# Minibinder variants against the ApeA N-terminal domain-containing protein

Target, ApeA N-terminal domain-containing protein from Bacillus: MMATAGFEWQYDLSKGQGKEKAEEGIERENLHEFSEQEKEILAFLEEKIESHTGEKKRYFKGIRNLVKRSSIKLSDKIEWTLIKYSDVLEGLIKNIYNTEKISFKEIAVRIARYRNKIAHGDISESHKDIVFDLRVIELLYYVMVLDYIGVSKEKNLKALSSVGL
Starting binder, a 90-residue minibinder: SELEEIEEIIKGLSPEARKKLRNRINFIIFKPLARNLIKIVVKVFSPEEKAEFRKRYKAKLPDLLDIAGLPGVNVKEAKKVIDEIFEELQ

A model of the two together, with the target as the first chain:
């Protein structure tokens, strides 16, 4: 619960509060496939942006950005972040699940599902791998904080692998 | 469910009361995450590296709290908690 909440706040803050520091995250968001309805809304907003200036232009740009960001699933955010830190995390995650085959997408989908169930108060049914999935999100949170503080990838990996988290 | 009941109670609070509750929850979240992170650092880093991490963590803490979405955590108290954890675990 706490590690999942901390991850979502860290991710949202890096993308939504002020400076766009994570160019890689922006590129992933730009590659996102929008539904037909979202494409229609975005096309309308682009038309309004092009035909206005000043405050109205900024207003429509703001709405466009909200539509783009609101279409991004929590599972996509988790997957993209796992990919971002894969050079630190991949080996650790393989060890957690005791397998050479892992799917960041499947891990991200399961974690997002647990997060959504908990947000709606449904904790009665847990996937048997939830302990392993929770450990992955915990590692992801630590990797993000260590990276922000300026700890190199090499020391990040050493720190996380040596403690046995 | 308990989470749904909590959300309904929060909707009924004044803006000021919601802010105070959020600040308290954020500090509750901060403490164990800081402790677990410092445990890792104490176990793995050399004395020089630990001192540098401790310095950088405290220096970046205001930014980390704002960026991480933990507003209202008292920075002075949070730095004190970081120092206390390091003193305890050294």
């Amino acid at each position: 619960m706490m590690a999942t909440a901390g991850f979502e706040w860290q991710y949202d803050l890096s993308k939504g509060q002020g400076k766009e520091k994570a160019e890689e995250g922006i590129e992933r968001e730009n590659l996102h496939e929008f539904s037909e309805q979202e494409k229609e809304i975005l096309a309308f907003l682009e038309e309004k942006i092009e035909s206005h200036t000043g405050e109205k232009k900024r207003y429509f740009k703001g709405i466009r950005n909200l539509v783009k960001r609101s279409s991004i699933k929590l599972s996509d955010k988790i997957e993209w972040t796992l990919i971002k830190y894969s050079d630190v995390l991949e080996g650790l995650i393989k060890n957690i699940y005791n397998t050479e085959k892992i799917s960041f997408k499947e891990i991200a989908v399961r974690i997002a599902r647990y997060r959504n169930k908990i947000a709606h108060g449904d904790i009665s049914e847990s996937h048997k791998d939830i302990v392993f999935d929770l450990r992955v999100i915990e590692l992801l949170y630590y990797v993000m904080v260590l990276d922000y503080i300026g700890v190199s990838k090499e020391k990040n990996l050493k720190a996380l692998s040596s403690v046995g988290l | 469910s308990e989470l749904e009941e909590i959300e309904e109670i929060i909707k009924g609070l004044s803006p000021e009361a919601r802010k105070k509750l959020r600040n308290r929850i954020n500090f509750i979240i901060f403490k164990p995450l800081a402790r677990n992170l410092i445990k890792i650092v104490v176990k793995v880093f050399s004395p020089e590296e630990k001192a540098e991490f401790r310095k950088r963590y405290k220096a970046k803490l205001p930014d980390l709290l704002d960026i991480a979405g933990l507003p209202g955590v008292n920075v002075k108290e949070a730095k004190k908690v970081i120092d206390e954890i390091f003193e305890e675990l050294q």

Everything said here about structure or binding comes from computational prediction; none of it has been measured.

## 1. K43→D + E49→L

Introduced into the starting binder, which is the first template, K43→D + E49→L gives a predicted affinity that is compromised, so the template stays as it is. In the template, E49 on helix 3 forms a salt bridge with the target's K155, while K43 on helix 2 makes only slight contact with the target's V163. The variant no longer yields a pose the model trusts. Leucine has no charge to offer K155, which probably contributes, but K43→D reverses a charge at the same time and the two effects can't be separated.

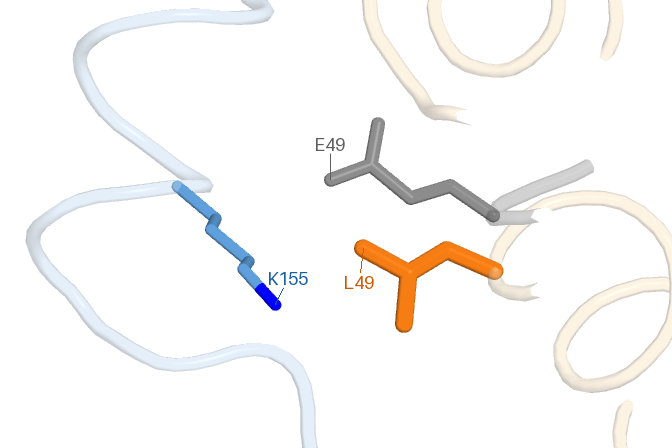
E49→L near the target's K155, with the old side chain in gray, the new one in orange and target residues in blue. Throughout, dashed lines are the polar contacts of just the one model drawn; the text counts only contacts that most of the models share.

## 2. L3→E + I40→L

In this binder, L3→E + I40→L is not predicted to alter binding, and the template is kept. Position 3, on helix 1, has no lasting target contact before or after. I40 sits mid-helix 2 against the target's Y142, A159, V163 and L165; L40 keeps Y142 and V163 but loses the other two. Leucine and isoleucine are equally greasy and similar in size, which likely explains why the swap is tolerated.

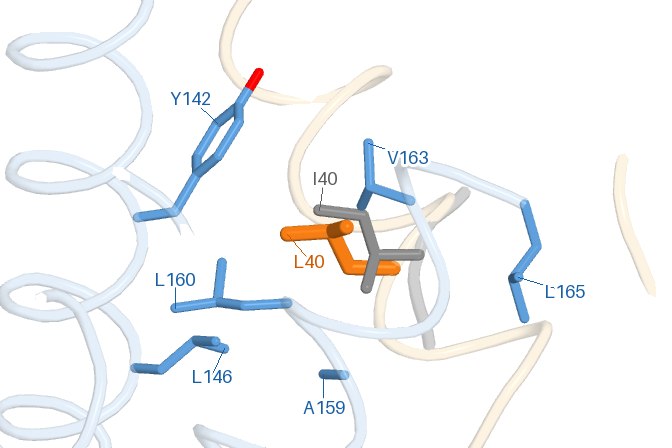
I40→L among the target's Y142, L146, A159, L160, V163 and L165.

## 3. R18→K + K31→Y + A68→S

When R18→K + K31→Y + A68→S is introduced into the template, predicted binding to the target holds steady, and the template does not change. R18 and K31, both on helix 2, point at nothing lasting on the target, and neither do their replacements. A68, in the loop after helix 3, only grazes the target's W9, whereas S68 hydrogen-bonds to the target's Y141. Elsewhere L64 gains V145, while N36 loses its packing against Y142 and L37 its contact with V145. These gains and losses may roughly cancel.

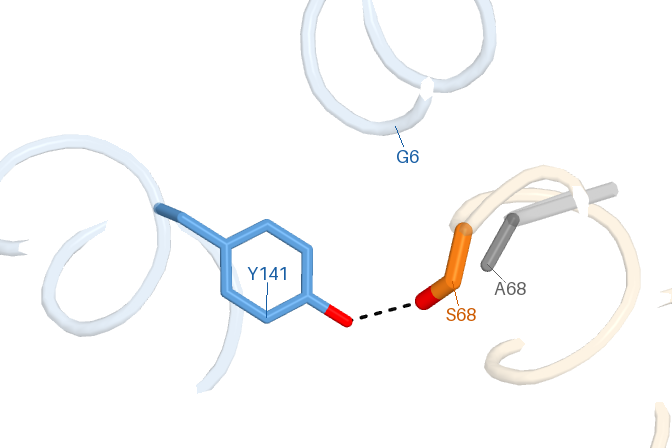
A68→S near the target's G6 and Y141, with the old binder laid onto the new pose.

## 4. L33→V + A68→L

Introduced into the binder, L33→V + A68→L gives a predicted affinity that is conserved; the template remains the reference. V33, on helix 2, still rests on the target's Y141, as L33 does. L68 reaches the target's Y141 and V145, and its backbone hydrogen-bonds to D12. The pose shifts as well: L64 picks up V145 and I67 lets go of L13. The larger side chain at 68 finds more surface, yet the prediction does not reward it.

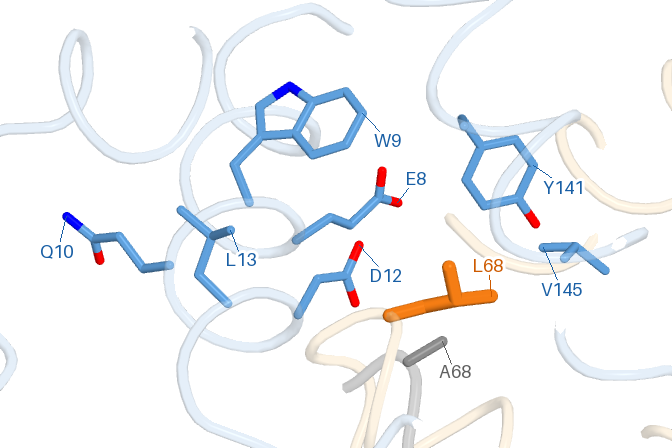
A68→L near the target's E8, W9, Q10, D12, L13, Y141 and V145.

## 5. K43→W + Y57→T

In this binder, K43→W + Y57→T is predicted to reduce binding, so neither change is carried forward. K43 has just a light touch on the target's V163, while Y57, on helix 3, lies against I149. With both replaced, the model finds no reliable placement for the binder. Threonine is smaller than tyrosine and has no aromatic ring, so lost cover over I149 is a plausible factor. The bulky tryptophan at 43 could matter equally.

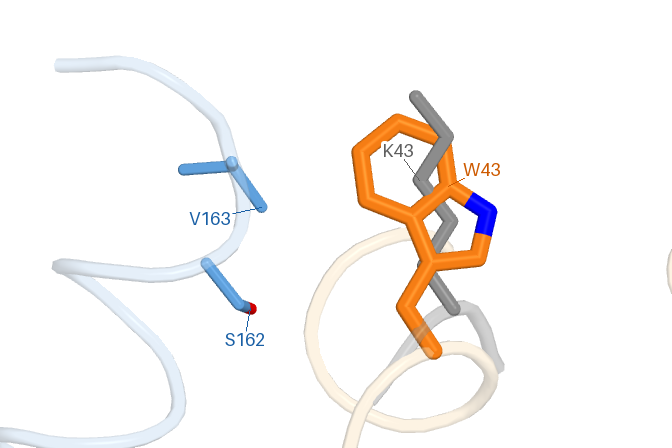
K43→W near the target's S162 and V163.

## 6. N26→S + L33→K + L64→I

When N26→S + L33→K + L64→I is introduced into the template, predicted binding declines, and the template stands. N26 has no lasting contact here. L33 rests on the target's Y141, and L64, on helix 3, on Y148 and I149. The complex is no longer placed with confidence. The likeliest inference is that a charged lysine suits the greasy setting of position 33 poorly, since valine there is tolerated, but the trial does not isolate it.

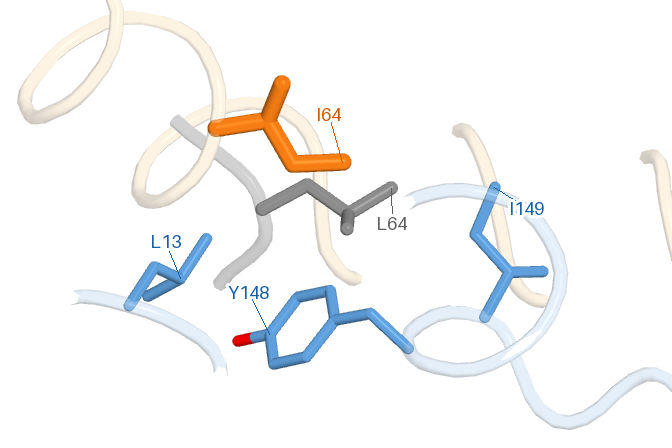
L64→I near the target's L13, Y148 and I149.

## 7. I67→Q + L70→W

Introduced into the binder, I67→Q + L70→W gives a predicted affinity that is conserved, and the template is retained. Both positions are in the loop after helix 3. I67 touches the target's L13 and Y148; Q67 keeps only L13. L70 has no steady partner, whereas W70 lies against the target's W9, one aromatic ring system meeting another. Around them, the side chain of R56 hydrogen-bonds to the backbone of G150, A68 settles on W9, and L64 trades I149 for L13. The new contacts may simply offset the lost ones.

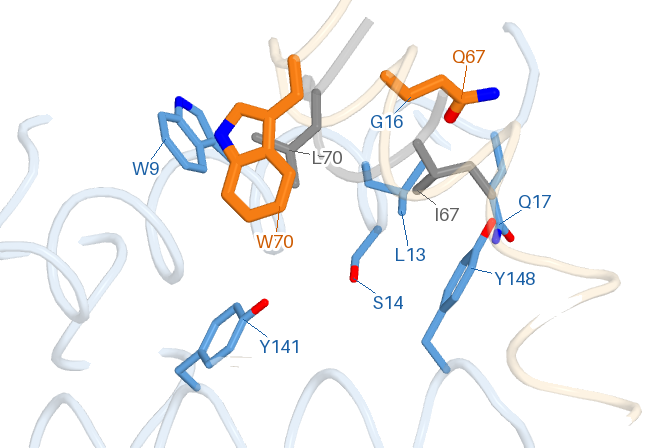
I67→Q and L70→W near the target's W9, L13, S14, G16, Q17, Y141 and Y148.

## 8. E49→V + D66→F + L70→D

In this binder, E49→V + D66→F + L70→D is predicted to reduce binding, and the template is unchanged. Of the three, only E49 has a lasting partner beforehand, its salt bridge with the target's K155. Valine cannot replace that charge. As with E49→L, the confident pose disappears, which fits a need for acid at 49, though D66→F and L70→D came along and may share the blame.

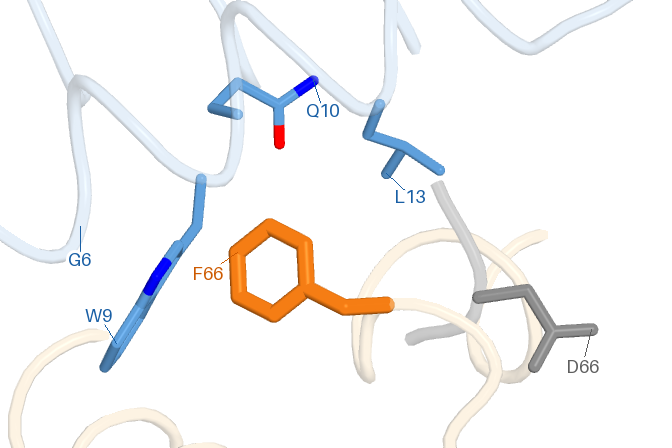
D66→F near the target's G6, W9, Q10 and L13.

## 9. P32→R + N74→D

When P32→R + N74→D is introduced into the template, predicted binding to the target improves, and this variant becomes the new template. The contacts do not readily say why. P32, on helix 2, brushes the target's M2, and R32 has no steady contact in this pose; N74, in a loop, has none before or after as D74. The pose shifts, bringing L64 onto V145 and A68 onto Y141 while I67 leaves L13. Which change matters remains open.

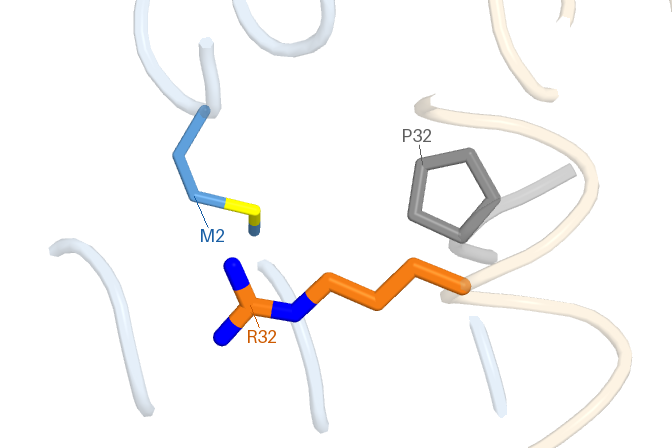
P32→R near the target's M2.

## 10. L33→A + F45→M

Introduced into the new template, L33→A + F45→M gives a predicted affinity that is conserved, so the template is not replaced. L33 now covers the target's Y141 and Y142, and the small A33 reaches neither. F45, in the loop between helices 2 and 3, touches V151 and K155; M45 keeps V151. N36 loses hydrogen bonds to E138 and Y142, and L37 loses V145. In return, I29 meets M2, F53 meets V151, and the backbone of V44 hydrogen-bonds to K155. The shifted pose seems to compensate for what the smaller side chain gives up.

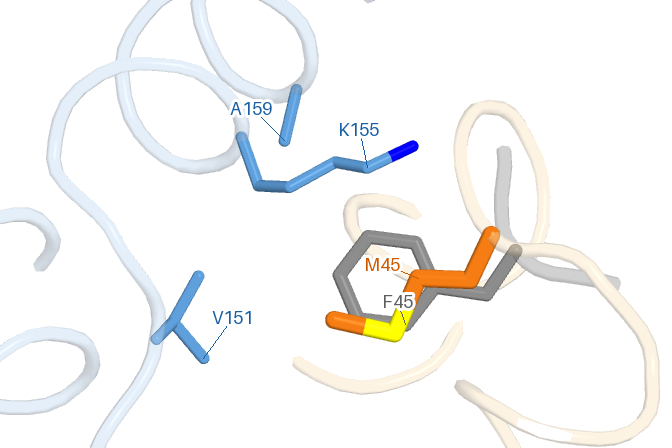
F45→M near the target's V151, K155 and A159.

## 11. Y57→F + L64→F

In this binder, Y57→F + L64→F is predicted to reduce binding by a large margin, and the template is kept. Y57 lies against the target's I149, and L64 against V145, Y148 and I149. The variant leaves no dependable pose. Phenylalanine keeps tyrosine's ring but loses its polar hydroxyl, and at 64 it is bulkier than leucine. Either could be responsible; the contacts do not decide.

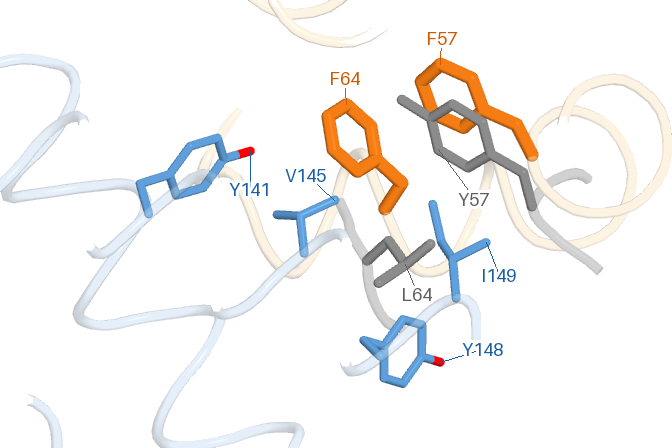
Y57→F and L64→F near the target's Y141, V145, Y148 and I149.

## 12. L64→V + P71→K

When L64→V + P71→K is introduced into the template, predicted binding holds steady, and the template stays. V64 keeps the target's V145 and Y148 but, being smaller, probably falls short of I149. P71, in the loop after helix 3, has no target contact, and K71 gains a faint one with E8, an oppositely charged residue. N36 loses its hydrogen bond to E138. None of this moves the prediction noticeably.

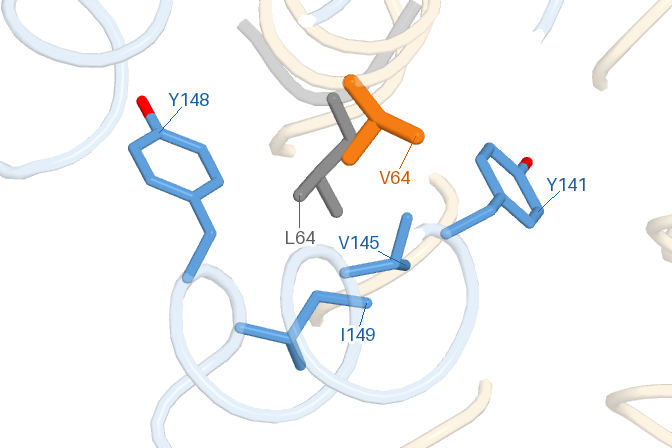
L64→V near the target's Y141, V145, Y148 and I149.

## 13. L37→W + L65→H

Introduced into the binder, L37→W + L65→H gives a predicted affinity that is compromised; the template is unchanged. L37, in the middle of helix 2, is held among the target's Y142, V145 and L146, while L65 has no lasting target contact. The variant has no trustworthy pose. Tryptophan is much larger than leucine and may not fit at 37, but L65→H also puts a polar side chain in place of a greasy one, so the cause is unresolved.

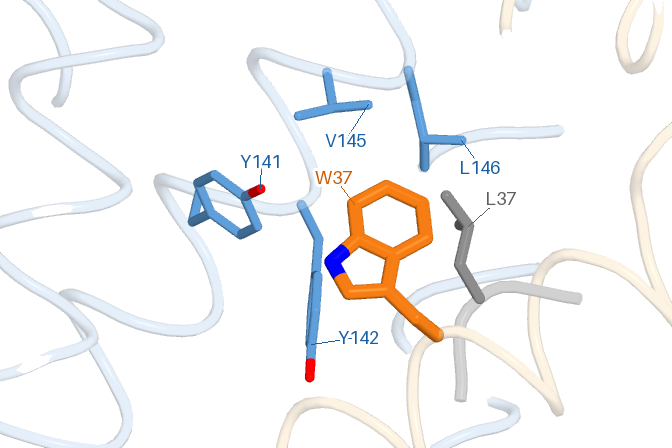
L37→W near the target's Y141, Y142, V145 and L146.

## 14. D66→S + G69→D + P71→A

In this binder, D66→S + G69→D + P71→A is predicted to boost binding by a large margin, and the variant becomes the template. None of the three positions, all at or after the end of helix 3, has a steady target contact before or after. What changes is the pose: N26 and I29 now meet the target's W9, and I29 also meets M2. F45 leaves V151, N36 loses its hydrogen bond to E138, and R56 loses one to the backbone of I149. The new cover over W9 may help, but the contacts don't show how these changes bring it about, or which one does.

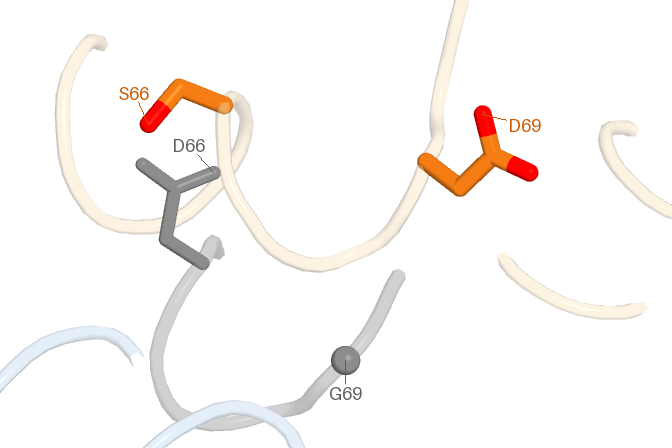
D66→S and G69→D, with the old binder laid onto the new pose and no target residue close enough to be drawn.

## 15. I9→E + D63→E

When I9→E + D63→E is introduced into the template, predicted binding to the target improves, and both changes are carried forward. Position 9, on helix 1, touches nothing lasting on the target in either form. D63, on helix 3, hydrogen-bonds to the target's Y148 and also touches L13; E63 keeps the hydrogen bond and drops L13. Meanwhile D69 gains a hydrogen bond to W9. That extra polar contact may contribute, though the trial does not separate the two changes.

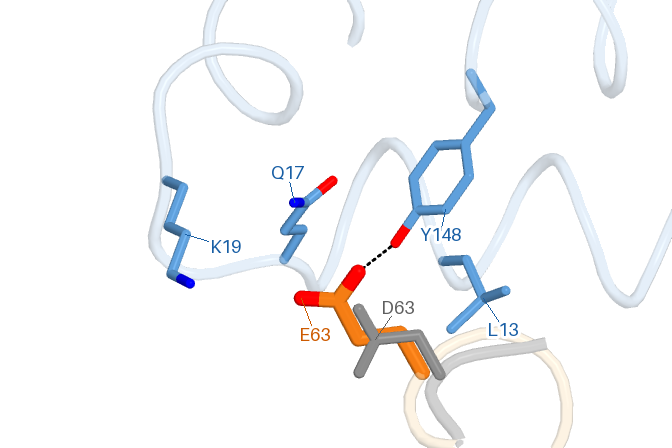
D63→E near the target's L13, Q17, K19 and Y148.

## 16. R32→W + L64→F

Introduced into the binder, R32→W + L64→F gives a predicted affinity that is conserved, and the template stays. In this pose R32 touches the target's M2, and W32 does the same. L64 rests on Y148 alone, while the larger F64 spreads over L13, V145, Y148 and I149. More contact does not translate into a better prediction here.

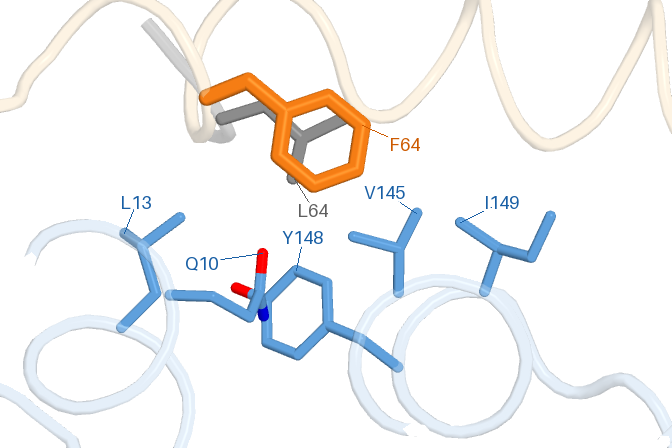
L64→F near the target's Q10, L13, V145, Y148 and I149.

## Final design

The best design overall is the variant from trial 15, predicted to bind far better than the starting binder. It carries I9→E, P32→R, D63→E, D66→S, G69→D, P71→A and N74→D.

Final binder: SELEEIEEEIKGLSPEARKKLRNRINFIIFKRLARNLIKIVVKVFSPEEKAEFRKRYKAKLPELLSIADLAGVDVKEAKKVIDEIFEELQ

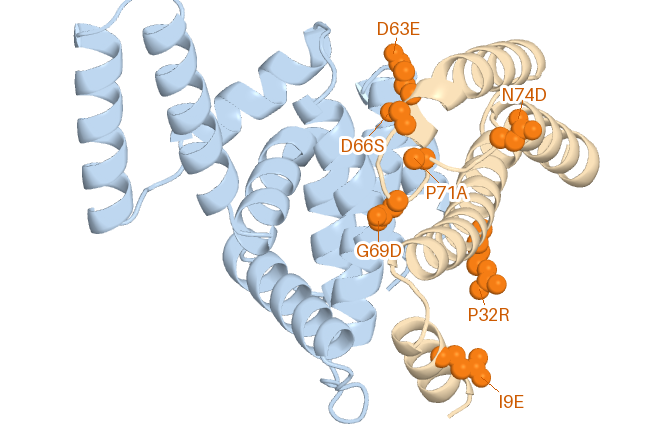
The whole final complex, with the target in pale blue, the binder in pale orange and the side chains that differ from the start as orange spheres.

## What this target wants from a binder

The predictions favor a greasy face on helix 2, with I29, L33, L37, I40 and V44 covering the target's M2, Y141, Y142, V145, L146 and A159. Medium-sized side chains serve well there. Position 40 accepts leucine, and 33 accepts valine or even alanine, but lysine at 33 and tryptophan at 37 are best avoided, with the caution that each was tried alongside other changes.

On helix 3, an acid at 49 facing the target's K155 looks worth keeping: both greasy replacements coincide with worse predictions, never in isolation. Y57, against I149, also looks best left alone, as threonine and phenylalanine both appear in losing variants. Position 64 needs a greasy side chain but is flexible about which: valine is tolerated, and so is phenylalanine in the later template, despite its part in a heavy loss earlier. At 63, an acid that hydrogen-bonds to Y148 is favored.

The target's W9 rewards attention from N26, I29 and D69 in the final pose, yet contact with W9 alone is no guarantee, as L70→W shows. Finally, the largest predicted gain comes from changes without direct target contacts, so positions outside the interface deserve testing too.